# Antibody Fv substitutions against a DNA-binding phage protein

Target, a DNA-binding phage protein or one domain of it: MDEALKQMLEQFEAGLRLKAVSVVRQISDETIVYPAELNKKQISKMFGIDPTTFDARFNSHKDFPRIETGGREKYPRDAALKWYNENYMRTGV

Starting Fv, numbered sequentially along each chain: VH: QVQLVQSGAEVKKPGSSVKVSCKASGYTFTSYYINWVRQAPGQGLEWMGEINIQLGIAYYNEKFKAKATITADKSTSTAYMELSSLRSEDTAVYYCARQLPEDDITIGYWGQGTTVTVSS VL: DIQMTQSPSSLSASVGDRVTITCRASQDVRKDLNWYQQKPGKAPKLLIYYASSLKSGVPSRFSGSGSGTDFTFTISSLQPEDIATYFCQQDYGLTWTFGGGTKVEIK

The predicted pose of the binder on its target:
């Protein structure tokens, strides 16, 4: 009884560690590939689309996160991902 | 001062390959992409592709994807472009180029060019 | 690919003349358009980026304007050292493309 419970807890704990490592690896890979502030080519590649599609589906929204620089627009990576997660249904046509 | 110094002119036979080098100095090599642009005799400019030096990931103009391989060596601050299965229409001047610091898209610094001549 | 059509293909003008070159994109490229000068046997030299921004160290007689599909490059007063071929280039798309070039000569 006590041995079976210990084994179950150890297996559960190992499963949690594997999941945590997977989540950290995913976050790290996203951070490594794209800088904190993206240009339009970079953010388009991040979303797997071309710049024309990016402008039509994402950048067309007044509340889409962007940074005005006096020149080319920059886009905050993490805010853009958060906006997409919260607003993906608004990005159609 | 930013400098991009390319390898010397090459004369090659059809079917062979060539590897052009681009030695960078005067800046942190991993902080900027390197672009490759070609110019055939008497013709305009064609963008061939770019490489993210930090990650070692190249992005290609589809036209050149089967022809060119873009790489970099961080330890020597040198970018490379290898052209395979050379044909006479591959005769051109090949330039490496780097982005401006003010605008991380715009190509603003150019190597001197490498002439590759393919003839039998 | 986004095609860039440059006109004229060549022009001849006197020292002091105002020179105008146009570039038309096959689709809206916003302001993502650059202008380069190339002299024979030399690499291209950036003059104007983001449609109208003058690169540091470039003489103020060079200027650019436009957005969307229609762009203009101007030399306000042509100088002998401005004999060259000029190219527009879009960097809006994933694949970047150049115009065919405009040869500028002195009469």
């Amino acid at each position: 009884m006590d041995e079976a419970l210990k084994q179950m807890l150890e297996q559960f704990e190992a499963g949690l560690r594997l999941k945590a490592v997977s989540v950290v690896r995913q976050i790290s890979d996203e951070t490594i590939v794209y800088p904190a502030e993206l240009n339009k080519k970079q953010i388009s590649k991040m979303f797997g689309i071309d710049p024309t599609t990016f402008d039509a589906r994402f950048n067309s929204h007044k509340d889409f996160p962007r940074i005005e620089t006096g020149g080319r627009e920059k886009y905050p990576r993490d805010a853009a991902l958060k906006w997409y997660n919260e607003n993906y249904m608004r990005t159609g046509v | 001062q930013v400098q991009l110094v390319q390898s010397g002119a090459e004369v090659k036979k059809p079917g062979s390959s060539v590897k052009v080098s681009c030695k960078a100095s005067g800046y942190t090599f991993t902080s900027y992409y390197i672009n490759w642009v070609r110019q055939a005799p008497g013709q305009g400019l064609e963008w061939m592709g770019e490489i993210n030096i930090q990650l070692g990931i190249a992005y290609y103009n589809e036209k050149f994807k089967a022809k060119a391989t873009i790489t970099a060596d961080k330890s020597t601050s040198t970018a490379y472009m290898e052209l395979s299965s050379l044909r006479s229409e591959d005769t051109a001047v090949y330039y490496c180029a780097r982005q401006l610091p003010e605008d991380d898209i715009t190509i603003g610094y150019w190597g001197q060019g490498t002439t590759v001549t393919v003839s039998s | 690919d986004i095609q860039m059509t440059q006109s004229p293909s060549s022009l001849s003008a006197s020292v002091g003349d105002r020179v105008t070159i146009t570039c038309r994109a096959s689709q809206d490229v916003r302001k993502d358009l650059n202008w380069y000068q190339q002299k024979p046997g030399k690499a291209p030299k950036l003059l104007i980026y983001y449609a109208s921004s003058l690169k540091s160290g470039v003489p103020s007689r060079f200027s650019g304007s436009g957005s969307g599909t229609d762009f203009t490059f101007t030399i306000s007063s042509l100088q002998p050292e401005d004999i060259a071929t000029y190219f527009c280039q879009q960097d809006y798309g994933l694949t970047w493309t150049f115009g065919g070039g405009t040869k500028v000569e002195i009469k």

All structures and outcomes described here came from computational prediction rather than measurement, and real binding may differ.

## Round 1: light-chain Y50S

Light-chain Y50S ranked worse than the starting design, which remained the template. In CDR-L2, Y50 had rested against target loop residues G71 and R72 and hydrogen-bonded to the G71 backbone. Serine only grazed R72, and heavy-chain L55 also lost contact with target I32. A side chain this short probably could not cover the loop as the ring had.

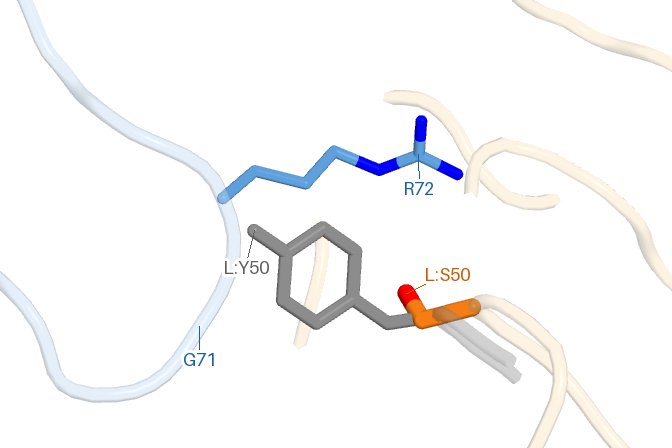
Light-chain Y50S beside target G71 and R72, with the old side chain in gray, the new one in orange and target residues in blue. Each close-up shows one of several predicted models, with close polar atoms joined by dashes; the text goes by what most predictions agree on, which may be fewer bonds.

## Round 2: heavy-chain Y59R + light-chain Y92Q

With heavy-chain Y59R + light-chain Y92Q, predicted affinity was far lower, and neither was kept. Y59 in CDR-H2 had lain against target K45. Y92 in CDR-L3 had covered target P51 and T52, with hydrogen bonds to D55 and the P51 backbone. The variant could not be placed reliably. Removing the rings or putting arginine near a lysine could each have been responsible.

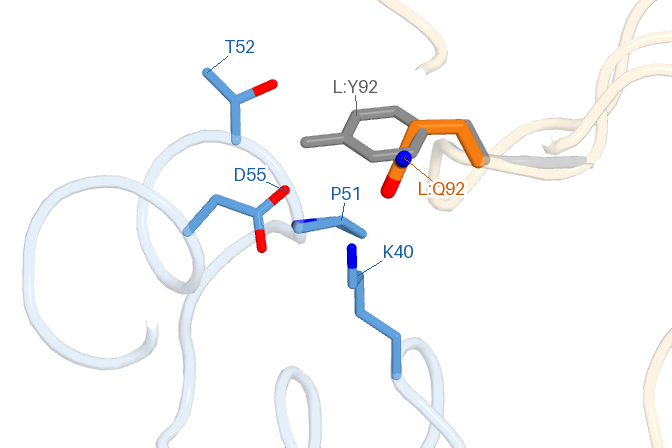
Light-chain Y92Q, laid onto the template's pose, with target K40, P51, T52 and D55.

## Round 3: heavy-chain T106S + light-chain L94S

Heavy-chain T106S + light-chain L94S gave a poorer predicted binder and was dropped. In CDR-H3, S106 preserved threonine's hydrogen bond to target R72. In CDR-L3, L94 had nestled among target K41, K45, D50 and P51, its backbone hydrogen-bonded to K41, whereas serine merely brushed D50 and P51.

Nearby, heavy-chain Y33 gained contact with target K41 and K45, heavy-chain D103 replaced D104 as the partner of target N39, and light-chain Q27 lost its hydrogen bond to target T52. The lost leucine packing seemed the likelier cause, although it was not tested alone.

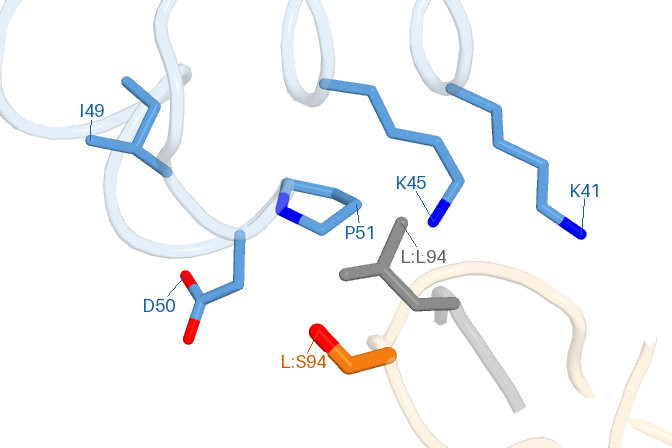
Light-chain L94S with target K41, K45, I49, D50 and P51.

## Round 4: light-chain Y92K

Light-chain Y92K ranked far worse, leaving the template unchanged. No dependable model of the complex emerged. Lysine might in principle have paired with target D55, but it offered no flat surface for P51 and T52 and brought positive charge near target K40.

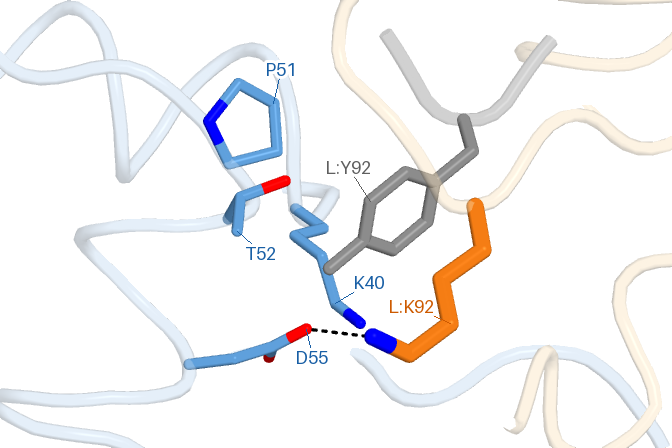
Light-chain Y92K with target K40, P51, T52 and D55.

## Round 5: light-chain Y92T

The modelled interface deteriorated with light-chain Y92T, which was not retained. Threonine hydrogen-bonded to target K40 and D55 but gave up the ring's packing on P51 and T52. Light-chain R30 and D32 gained salt bridges to target E73 and K40, respectively, although D32 also approached the like-charged target D55.

Heavy-chain E50 lost its salt bridge to target K45, and light-chain Q27 and L94 lost their hydrogen bonds to target T52 and K41. The new polar contacts apparently did not compensate for the ring and these wider losses.

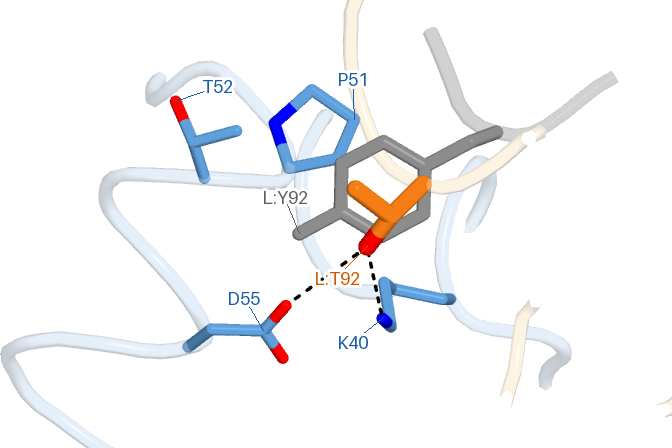
Light-chain Y92T with target K40, P51, T52 and D55.

## Round 6: heavy-chain Y33W

Heavy-chain Y33W lowered predicted affinity and was set aside. Y33 in CDR-H1 had made only marginal contact with target Q42, yet the tryptophan variant had no reliable placement. The larger ring may have crowded its neighbours, but the contacts did not explain the result.

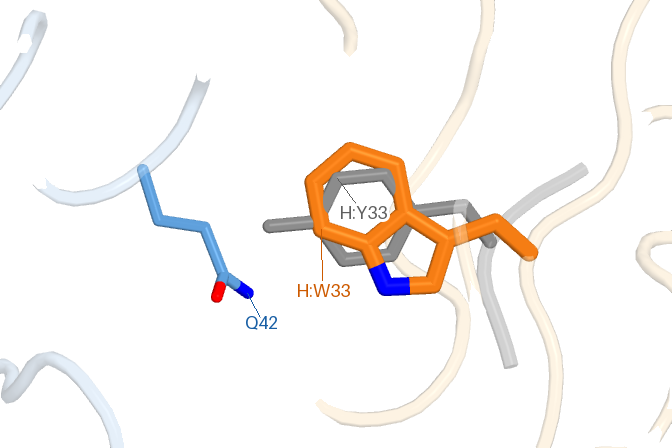
Heavy-chain Y33W beside target Q42.

## Round 7: heavy-chain I105T

Heavy-chain I105T ranked better and became the template. I105 in CDR-H3 had pressed against target N39 and R72. Threonine maintained the R72 contact and formed a hydrogen bond to N39. It is branched like isoleucine but smaller and carries a hydroxyl, which plausibly suited a space between polar side chains.

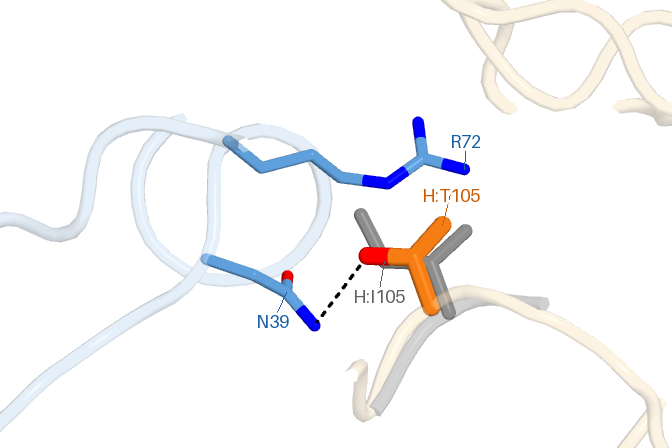
Heavy-chain I105T with target N39 and R72.

## Round 8: heavy-chain T106I

Heavy-chain T106I produced a much poorer predicted binder, so the I105T template stood. T106 had hydrogen-bonded to target R72, as had serine in round 3, whereas the isoleucine variant had no trustworthy pose. This suggested that the position needed a hydroxyl, a small side chain or both.

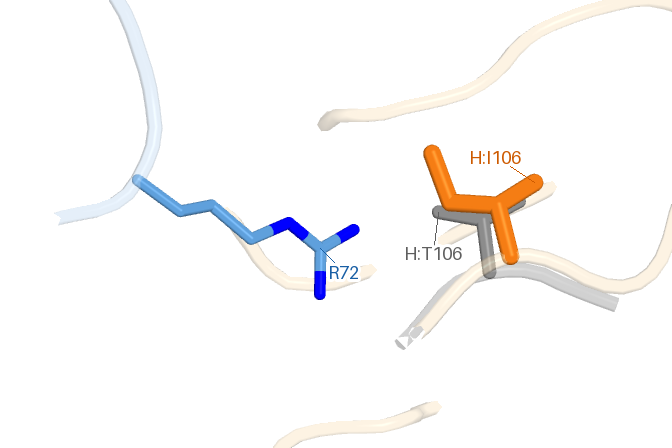
Heavy-chain T106I beside target R72.

## Round 9: light-chain Y50Q

Predicted affinity fell sharply with light-chain Y50Q, and tyrosine was retained. The binding geometry was left uncertain. Glutamine can form hydrogen bonds, but its flexible side chain was probably a poor substitute for a rigid ring across target G71 and R72.

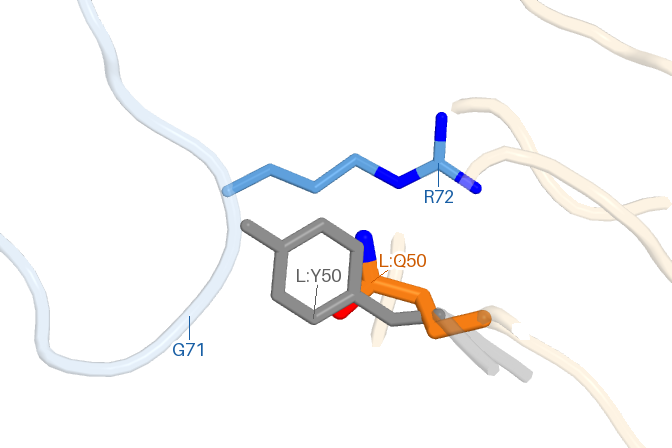
Light-chain Y50Q with target G71 and R72.

## Round 10: heavy-chain D103G + T106S

Heavy-chain D103G + T106S ranked far worse and was not carried forward. Both CDR-H3 residues had engaged target R72, D103 through packing and a salt bridge and T106 through a hydrogen bond. The new complex was not modelled with confidence. Since serine had preserved that hydrogen bond in round 3, the missing carboxylate or glycine's flexibility was the stronger suspect, though neither was isolated.

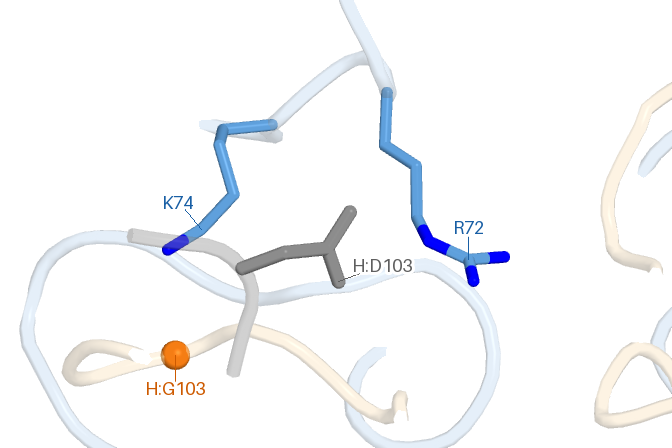
Heavy-chain D103G, laid onto the template's pose, with target R72 and K74.

## Round 11: heavy-chain D104S + light-chain L94I

The modelled interface deteriorated severely with heavy-chain D104S + light-chain L94I, and both were discarded. D104 in CDR-H3 had formed a hydrogen bond to target N39 and a salt bridge to K74. Serine removed the charge, while isoleucine shifted the branch point of the side chain lying among target K41, K45, D50 and P51. No reliable pose was obtained, and either change could have contributed.

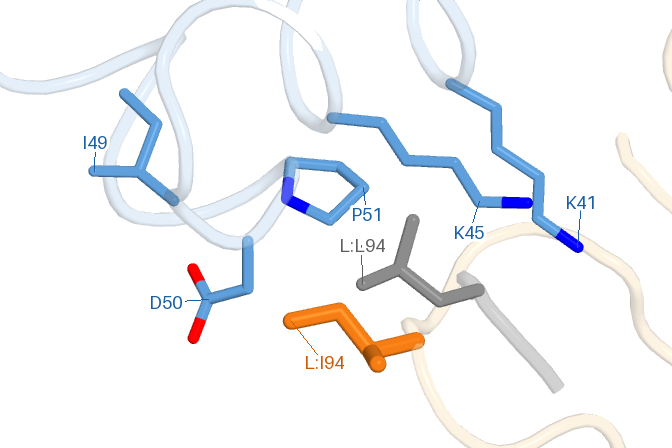
Light-chain L94I with target K41, K45, I49, D50 and P51.

## Round 12: heavy-chain D104P + light-chain D32G

Heavy-chain D104P + light-chain D32G was a far poorer predicted binder than the template, which stayed in place. The pair removed the salt-bridge partner of target K74 and, in CDR-L1, a partner of target R72. The variant's position on the target was unresolved. Loss of charge was a plausible cause, but proline and glycine could also have reshaped the loops.

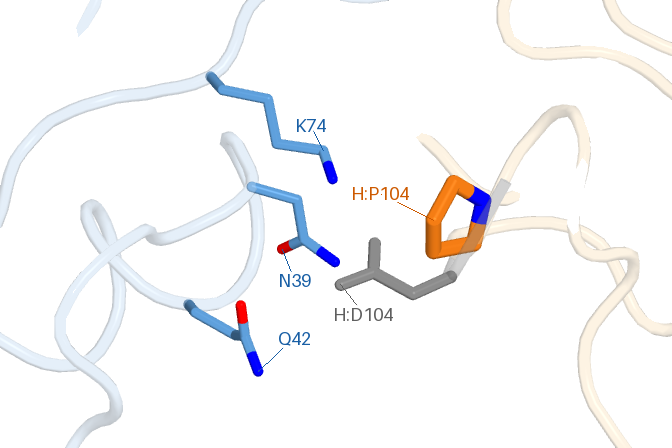
Heavy-chain D104P with target N39, Q42 and K74.

## Round 13: light-chain Y50G

Light-chain Y50G ranked far below the template and was dropped. Glycine left no side chain to cover target G71 and R72 or reach the G71 backbone. No convincing pose was found, consistent with a need for substantial surface at this position.

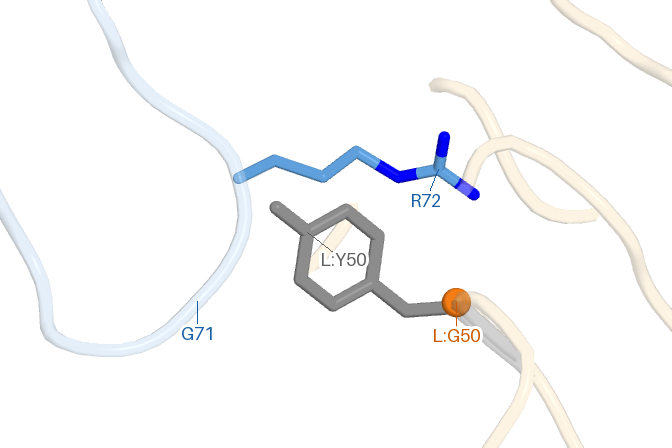
Light-chain Y50G, laid onto the template's pose, with target G71 and R72.

## Round 14: light-chain Y50D

For light-chain Y50D, predicted affinity was much lower, and the template did not change. Although aspartate complemented the charge of target R72, the variant could not be positioned with confidence. That arginine already had acidic partners in heavy-chain D103 and light-chain D32 and D91, so another was probably worth less than the ring.

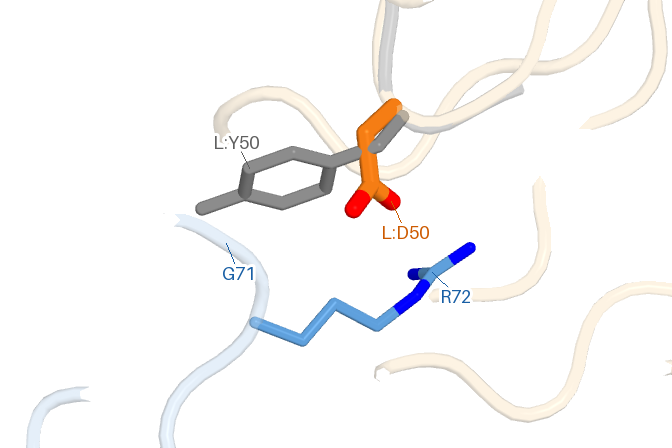
Light-chain Y50D, laid onto the template's pose, with target G71 and R72.

## Round 15: light-chain Y50W + Y92F

Light-chain Y50W + Y92F improved the modelled interface and joined heavy-chain I105T in the template. W50 still lay against target G71 and R72, and F92 against target P51 and T52, but the hydrogen bonds of both tyrosines were gone. Light-chain R30 and L94 also lost packing on target D55 and K41, respectively.

The rings thus appeared to matter more than their hydroxyls. Tryptophan's broader face or phenylalanine's greater hydrophobicity may have helped, but the contacts did not explain the gain, and neither substitution was tested alone.

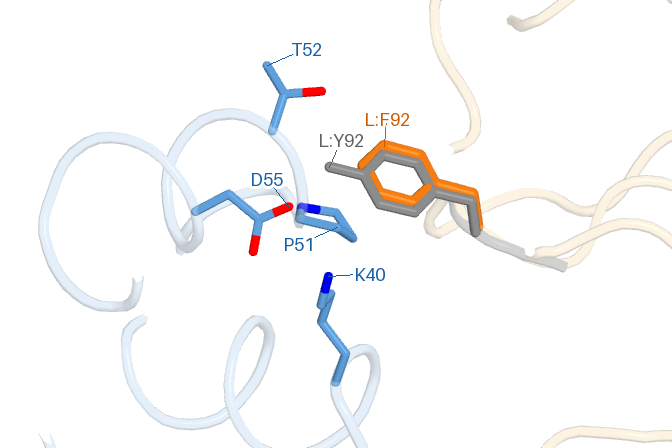
Light-chain Y92F with target K40, P51, T52 and D55.

## Round 16: heavy-chain T105E + light-chain W50Y

Heavy-chain T105E + light-chain W50Y ranked far worse, and neither was adopted. In this template, T105 contacted only target R72. Glutamate lay against both N39 and R72 and formed a salt bridge to the arginine. The restored Y50 contacted R72 but, unlike W50, not G71, while light-chain L94 regained packing on target K41.

The contacts did not readily account for so large a decline. Crowding of acids around R72 or reduced coverage of G71 may have outweighed the new salt bridge.

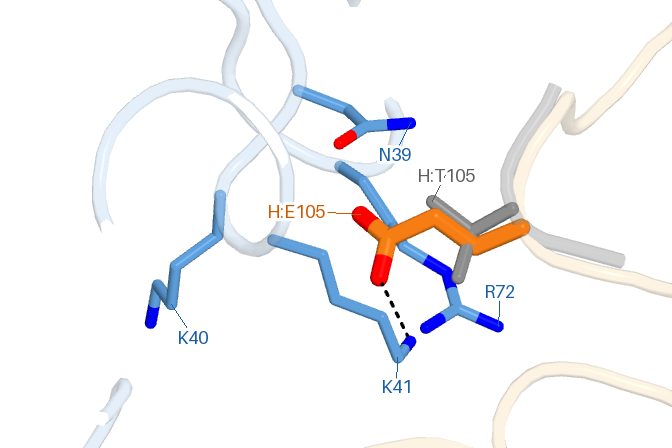
Heavy-chain T105E with target N39, K40, K41 and R72.

## Round 17: heavy-chain L55A

Heavy-chain L55A raised predicted affinity and was kept. L55 in CDR-H2 had rested on target I32 and V33, whereas alanine made only slight contact with V33. Heavy-chain N52, however, gained a hydrogen bond to the V33 backbone. Removing bulk may have let the loop settle closer to the target helix.

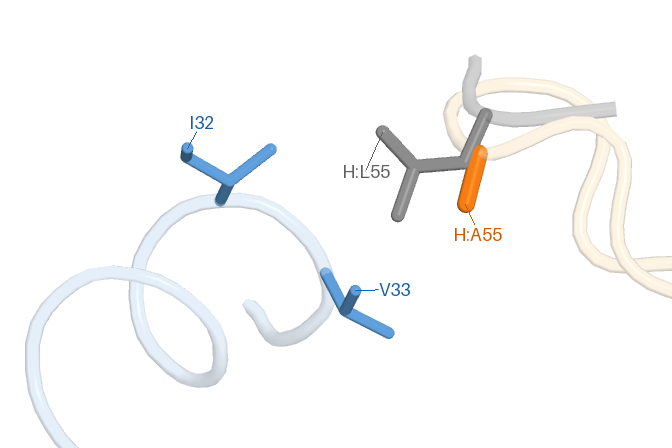
Heavy-chain L55A with target I32 and V33.

## Final design

The best design combined heavy-chain L55A + I105T with light-chain Y50W + Y92F. It ranked far better than the starting design, and its interface was predicted with confidence.

Final sequence: VH: QVQLVQSGAEVKKPGSSVKVSCKASGYTFTSYYINWVRQAPGQGLEWMGEINIQAGIAYYNEKFKAKATITADKSTSTAYMELSSLRSEDTAVYYCARQLPEDDTTIGYWGQGTTVTVSS VL: DIQMTQSPSSLSASVGDRVTITCRASQDVRKDLNWYQQKPGKAPKLLIYWASSLKSGVPSRFSGSGSGTDFTFTISSLQPEDIATYFCQQDFGLTWTFGGGTKVEIK

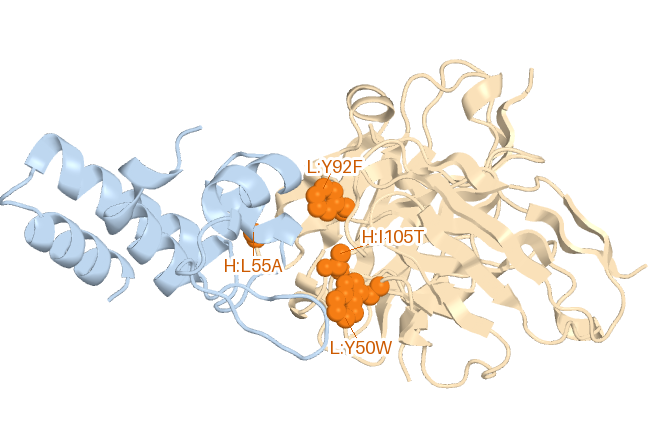
The final complex, with the target in pale blue, the binder in pale orange and side chains that differ from the start as orange spheres.

## What the predictions favored

Target R72 was the center of the modelled interface. The predictions favored surrounding it with aspartates at heavy-chain 103 and light-chain 32 and 91, small hydroxyl-bearing residues at heavy-chain 105 and 106, and an aromatic ring at light-chain 50 that also covered target G71. Heavy-chain D104 engaged the adjacent target N39 and K74.

On the target's helices, P51 and T52 were best matched by an aromatic ring at light-chain 92, with light-chain R30 pairing with nearby D55. Target K41 and K45 were met by the charge of heavy-chain E50 and by packing from heavy-chain Y59 and light-chain L94 and W96. Near target V33, alanine was preferred to leucine at heavy-chain 55, with heavy-chain N52 bonding to the backbone and I57 supplying packing.

The predictions disfavored non-aromatic residues at light-chain 50 and 92, isoleucine at heavy-chain 106 and tryptophan at heavy-chain 33. Variants that removed interface aspartates, replaced light-chain L94 or heavy-chain Y59, or put glutamate at heavy-chain 105 also ranked worse, although each carried a second substitution. Overall, the models favored preserving the existing salt bridges and aromatic surfaces over trading those surfaces for more polar contacts.